The target is the nucleoid-associated protein from 16SrX: MSTDTNFIKKILKFQMEIDNVRSKLEKKEFHSEIGDIIIVLQGTRKVIDVQIVSPMILKDKDLLQENILLAFNDALEKIDIDFKKMINKITGGF

The starting binder is a nanobody, numbered sequentially along its chain: QVQLVESGGGLVQAGDSLRLSCAASGRTRGVAAMAWFRQAPGKEREFVAAITGTGGSIYYADSVRGRFTISKDNAKNTVNLRMNSLKSEDTAIYYCAAGSSAYYDSDQEEDDFDYWGQGTQVTVSS

All structures and binding effects here were computed, and would take experiments to confirm.

## Mutant 1: across the three loops

The first mutant combined R29Y in CDR1, T52V in CDR2, and S100D and S101Y in CDR3. R29 had rested against target E33, I38 and V53, while T52 had no stable partner. S100 shared a backbone hydrogen bond with target H31 and touched K78, and S101 lay against target F30.

Predicted affinity increased, making this mutant the incumbent. Y101 reached across target K28, F30 and D82, hydrogen-bonding to K28 and D82. Y29 engaged target E33, D100 kept the serine's contacts, and V52 remained unengaged. Elsewhere, binder D105 gained a salt bridge to target K27, and binder T54 lost its bonds to target E29. The tyrosine's longer reach at 101 plausibly helped, though the replacements were not tested separately.

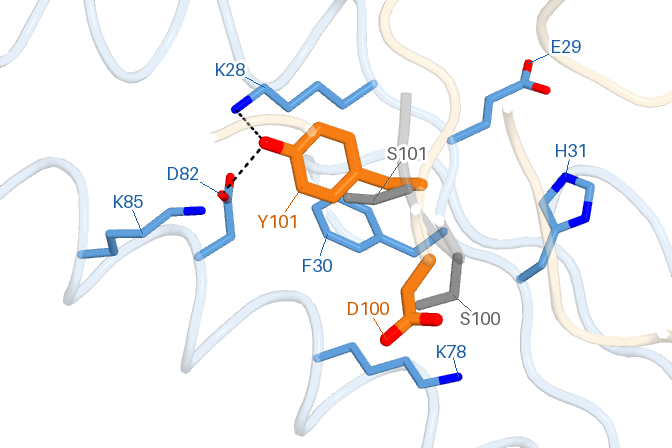
S101Y and S100D near target K28, F30, H31, K78 and D82, with old side chains gray, new ones orange and target residues blue. Here and below, any dashes link polar atoms that lie close in one sampled model; a bond that most other predictions lack is treated as absent in the text.

## Mutant 2: positions 30 and 104

G30T and Y104E replaced residues whose backbones bonded to the target, at E33 and K27 respectively. Y104 also leaned on target E29 and hydrogen-bonded to it.

There was a large decrease in predicted affinity, and no reliable binding arrangement emerged. Glutamate may have been repelled by target E29, or threonine may have strained a backbone shape suited to glycine.

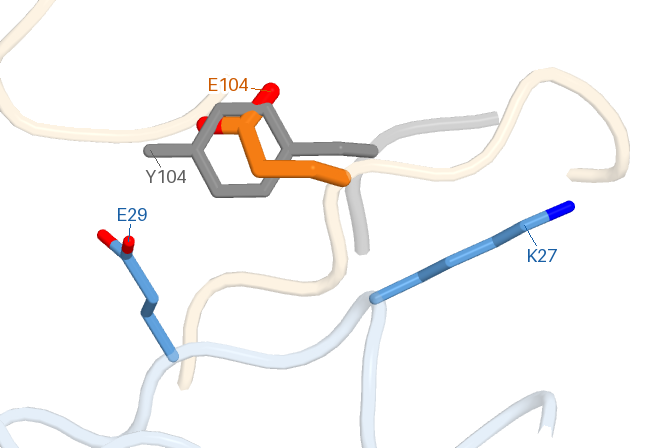
Y104E laid onto the incumbent's pose, beside target K27 and E29.

## Mutant 3: acids in CDR3

Next came E109D and D111G. E109 only grazed target K89, whereas D111 formed a salt bridge with that lysine and a backbone hydrogen bond to target K85.

Predicted affinity decreased sharply, leaving the complex uncertain. Glycine removed a charge partner for target K89 and may have loosened the loop, though the shorter acid at 109 could also have contributed.

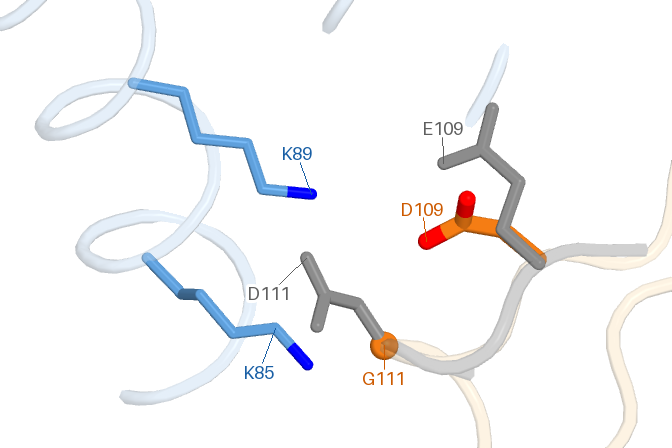
D111G and E109D laid onto the incumbent's pose, near target K85 and K89.

## Mutant 4: positions 103 and 111

Y103S replaced a ring lying against target K27 and K28. It came with D111E, which lengthened the acid paired with target K89.

The result was a steep decrease in predicted affinity, without a dependable pose. Serine probably could not cover the lysines' hydrocarbon stems as tyrosine had. Glutamate preserved the charge at 111, but not necessarily the geometry.

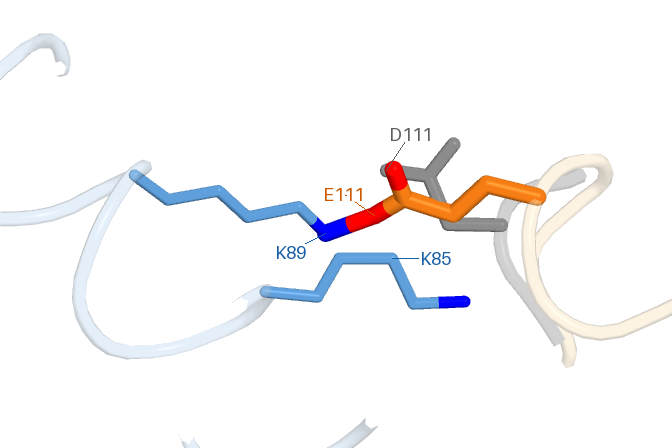
D111E with target K85 and K89.

## Mutant 5: a serine and three leucines

This mutant carried R27S, A32L, Y101L and Y103L. Binder R27 had bonded to the backbone of target E33, and A32 touched target H31. Y101 spanned target K28, F30 and D82, while Y103 covered target K27 and K28.

Predicted affinity decreased greatly, and the binder could not be placed with confidence. Leucine offers neither tyrosine's flat face nor its hydroxyl, a possible explanation, although the CDR1 replacements may have mattered too.

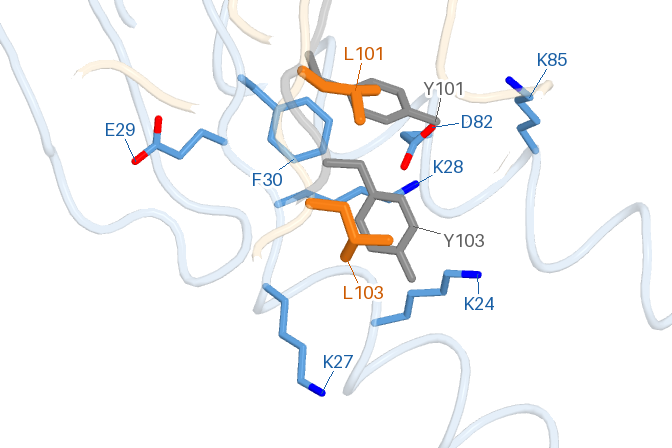
Y101L and Y103L among target K24, K27, K28, F30 and D82.

## Mutant 6: CDR1 and CDR2

Y29H was paired with T54S. Y29 sat against target E33 and bonded to it through the backbone, while T54 merely brushed target H31 and Q51.

Predicted affinity was essentially unchanged, so the incumbent stayed. H29 hydrogen-bonded to target E33 and touched V53, and S54 had no lasting contact. Binder E109 also picked up a salt bridge to target K89. Histidine apparently stood in for tyrosine, and threonine had little to lose.

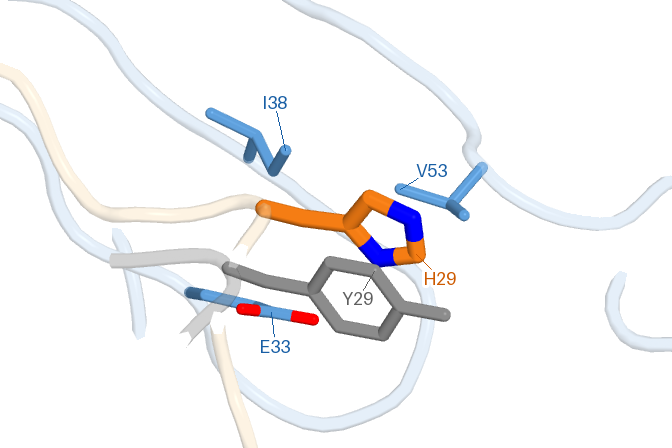
Y29H beside target E33, I38 and V53.

## Mutant 7: along CDR3

D100E, Y101R, Y103F and D111L arrived together. D100 had contacted target H31 and K78, Y101 target K28, F30 and D82, Y103 target K27 and K28, and D111 target K85 and K89.

A large decrease in predicted affinity followed, with no trustworthy pose. Arginine brought positive charge toward a lysine-rich surface, and leucine removed negative charge from it. Both could have hurt, but neither was isolated.

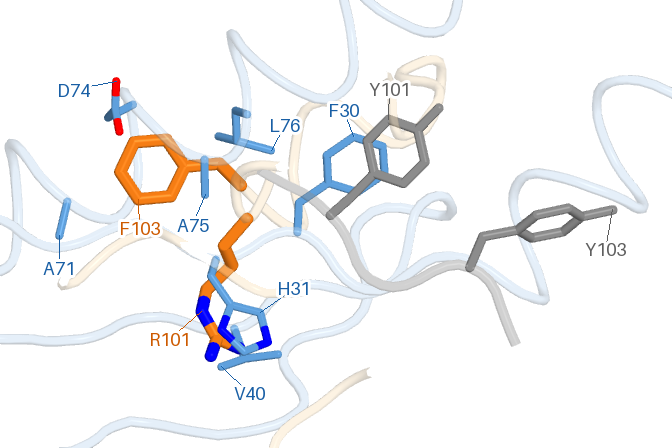
Y101R and Y103F laid onto the incumbent's pose, with target residues including F30, H31, V40 and D74.

## Mutant 8: positions 31 and 54

V31I and T54F enlarged two lightly engaged residues. Both skimmed target H31, and T54 also approached target Q51.

Predicted affinity increased, and this mutant became the incumbent. F54 settled against target H31 and Q51, while I31 remained marginal. The contacts point to phenylalanine, whose ring probably reached strand surface that threonine could not, though both replacements were carried forward.

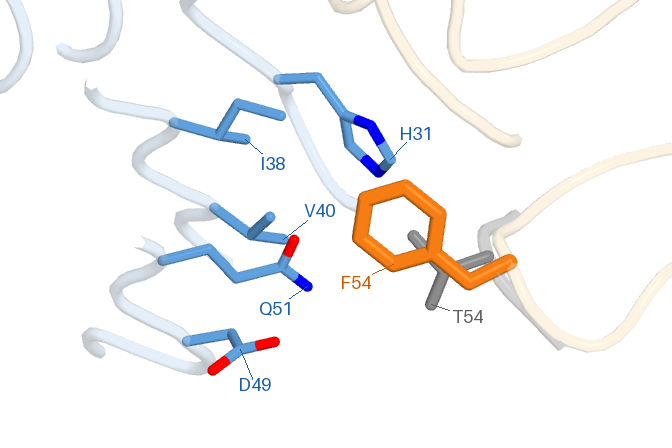
T54F facing target H31, I38, V40 and Q51.

## Mutant 9: back to 30 and 104

This time the replacements were G30S and Y104K. G30 supplied a backbone bond to target E33, and Y104 engaged target K27 and E29.

Predicted affinity decreased. K104 kept the backbone bond to target K27 and formed a salt bridge with E29. However, S30 lost the bond to target E33, binder D100 lost target H31 and K78, and binder F54 shifted from target H31 to I38. The new charge pair seemingly could not make up for the disturbed fit along the strand.

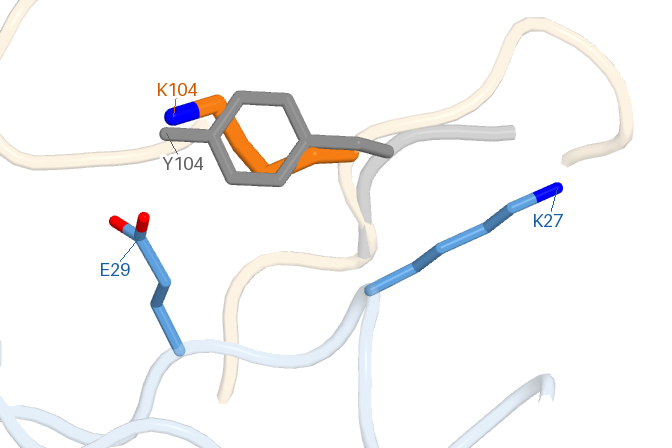
Y104K next to target K27 and E29.

## Mutant 10: positions 54 and 101

F54T restored the original threonine in place of the ring on target H31 and Q51. Y101A trimmed the side chain spanning target K28, F30 and D82.

Predicted affinity decreased substantially, and the binding mode became unclear. Earlier designs had docked with T54, so suspicion falls mostly on alanine, which could supply neither the tyrosine's broad contact nor its hydrogen bonds.

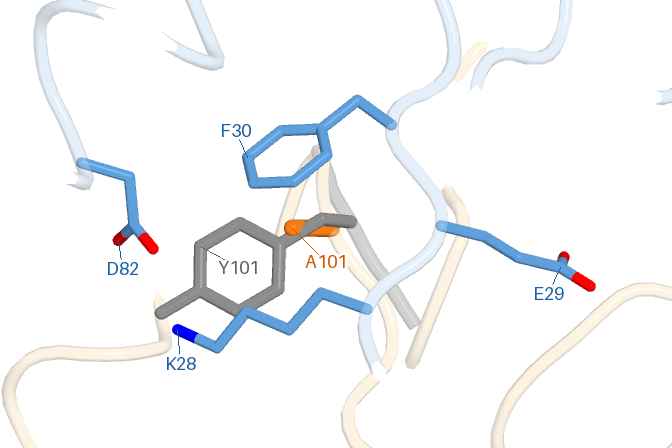
Y101A with target K28, E29, F30 and D82.

## Mutant 11: four CDR3 positions

The replacements were D100P, Y101F, Y104L and D111Y. The old residues had hydrogen-bonded to the target: D100 to H31, Y101 to K28 and D82, Y104 to K27 and E29, and D111 to K85, alongside its salt bridge to K89.

Predicted affinity showed a large decrease, and no convincing complex formed. Proline lacks a backbone NH and might have disrupted pairing with the target strand. Losing the tyrosine hydroxyls or the acid could equally have been responsible.

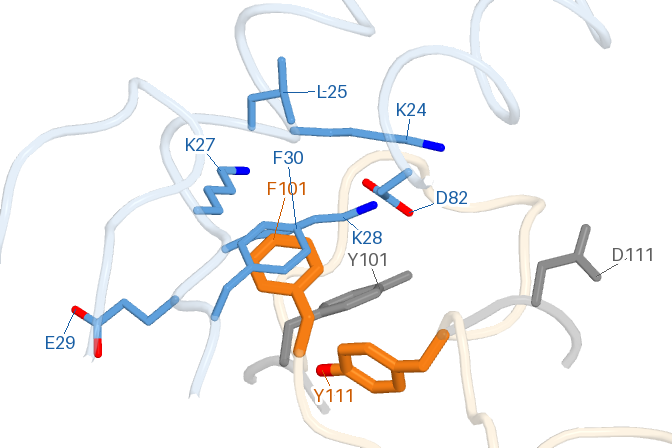
Y101F and D111Y laid onto the incumbent's pose, with target residues including K27, K28, F30 and D82.

## Mutant 12: positions 100 and 108

D100S returned to the starting serine, and Q108Y added a ring farther along CDR3. D100 contacted target H31 and K78, while Q108 had no consistent partner.

With an increase in predicted affinity, this mutant took over as the incumbent. S100 kept the aspartate's contacts, and Y108 made no stable ones. Binder D107 and D111 gained salt bridges to target K24 and K85 respectively, although Y101 lost its hydrogen bond to target K28. The replaced residues' own contacts do not explain the gain, but the loop may have settled more favorably against the lysines.

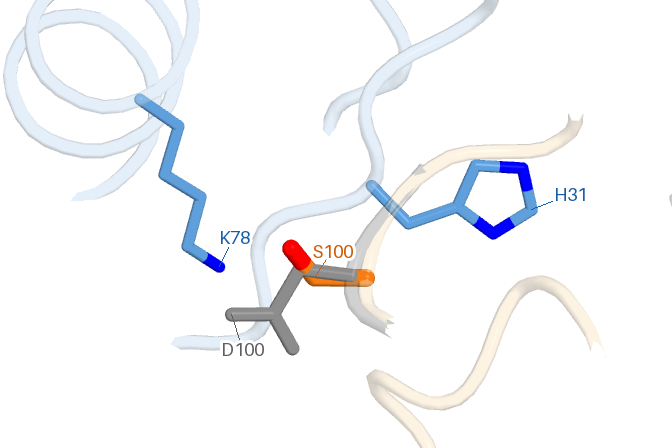
D100S beside target H31 and K78.

## Mutant 13: positions 27 and 103

R27L was combined with Y103M. Binder R27 had only a glancing contact with target E33, whereas Y103 stretched across target K24, K27 and K28.

Predicted affinity decreased by a wide margin. L27 had no regular partner, and M103 retained only target K28. Nearby, binder Y101, Y104 and D107 lost their bonds to target D82, K27 and K24 respectively. This suggests that Y103 had helped position the surrounding loop, though R27L cannot be cleared.

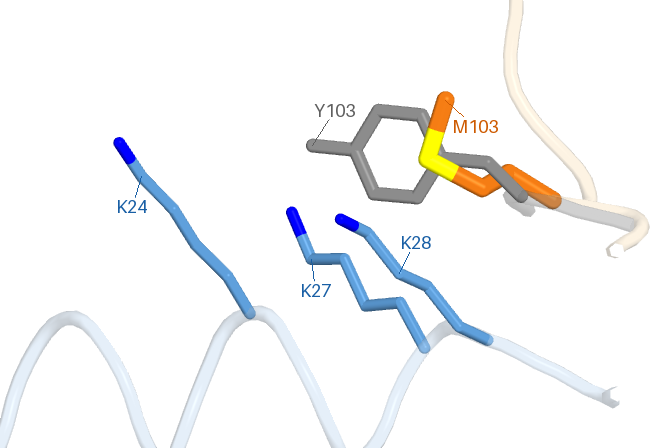
Y103M near target K24, K27 and K28.

## Mutant 14: two aromatic positions

F54I replaced the ring now resting on target H31, V40 and Q51. Y103F removed the hydroxyl from the residue covering target K24, K27 and K28.

The decrease in predicted affinity was large. I54 lost stable contact with the target, while F103 kept the tyrosine's partners. Isoleucine probably lacked the necessary reach, but earlier incumbents had managed with little contact there, so the missing hydroxyl may also have mattered.

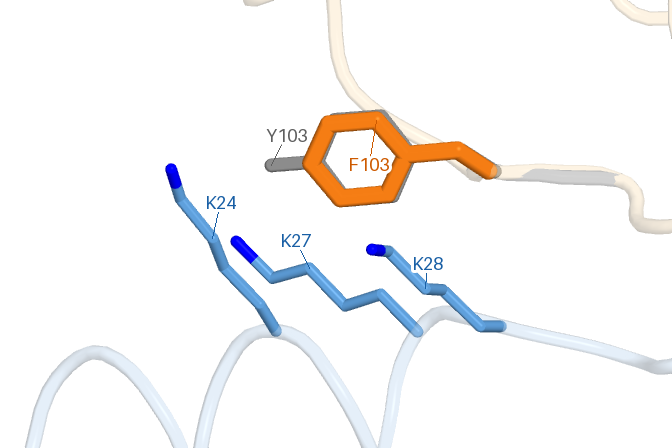
Y103F against target K24, K27 and K28.

## Mutant 15: neighbors in CDR3

Y101N and A102G altered adjacent residues. Y101 lay on target K28, F30 and D82 and hydrogen-bonded to D82 and K85. A102 paired backbone to backbone with target E29.

Predicted affinity decreased steeply, with the pose left unresolved. Asparagine was likely too short to span the tyrosine's site, and glycine may have made the paired backbone too flexible.

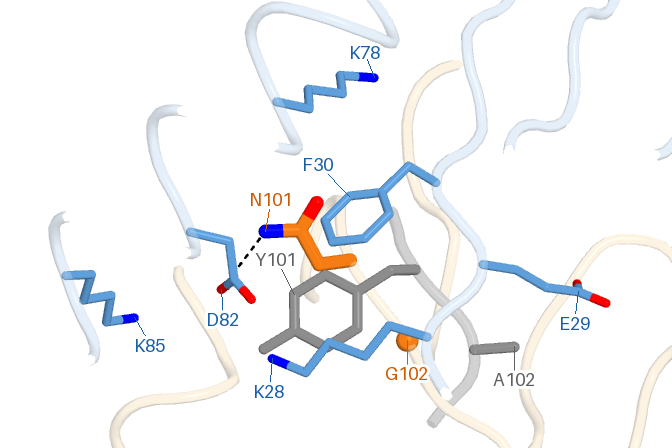
Y101N and A102G with target K28, E29, F30, D82 and K85.

## Mutant 16: positions 103 and 112

Y103F came with D112Y. Y103 covered target K24, K27 and K28, and D112 formed a salt bridge with that same K28.

This brought a large decrease in predicted affinity and no credible docking. F103 had kept its contacts in mutant 14, so losing the acid or adding bulk at 112 may have unsettled the pose, although Y103F was never tested alone.

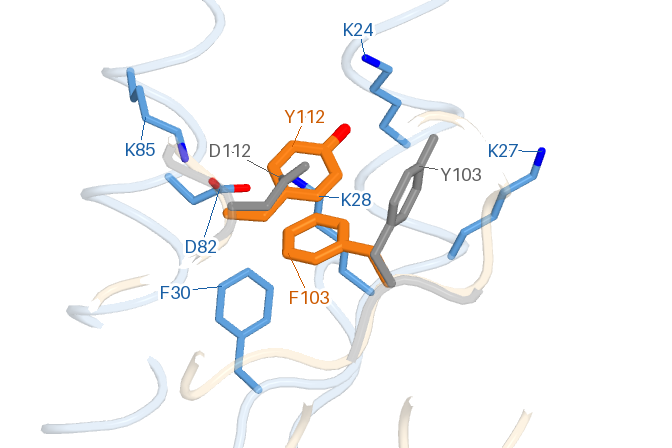
Y103F and D112Y laid onto the incumbent's pose, near target K24, K27, K28 and K85.

## What the predictions favor

Mutant 12 was the best overall, carrying R29Y, V31I, T52V, T54F, S101Y and Q108Y. Its predicted affinity was far above the starting design's, with moderate confidence in the modelled interface.

Its sequence was: QVQLVESGGGLVQAGDSLRLSCAASGRTYGIAAMAWFRQAPGKEREFVAAIVGFGGSIYYADSVRGRFTISKDNAKNTVNLRMNSLKSEDTAIYYCAAGSYAYYDSDYEEDDFDYWGQGTQVTVSS

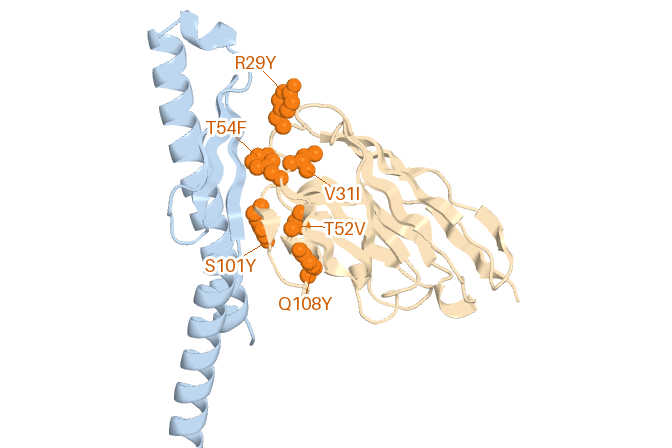
The final complex, with the target pale blue, the binder pale orange, and side chains that differ from the start as orange spheres.

The predictions favor a CDR3 that pairs its backbone with the target strand, through binder S100, A102 and Y104 opposite target H31, E29 and K27. They favor tyrosine at binder 101, between target F30 and D82, and at 103, across target K24, K27 and K28. Phenylalanine at binder 54 suits the patch of target H31, V40 and Q51, while either tyrosine or histidine appears acceptable at binder 29.

Around this core, the target's lysines call for acids: binder D105 for K27, D107 for K24, D112 for K28, and E109 and D111 for K89, with D111 also reaching K85.

The changes to avoid, on these predictions, are replacing binder G30, Y101, Y103, Y104 or D111. Every mutant that did so lost predicted affinity, even with conservative chemistry, although each carried other replacements that could share the blame.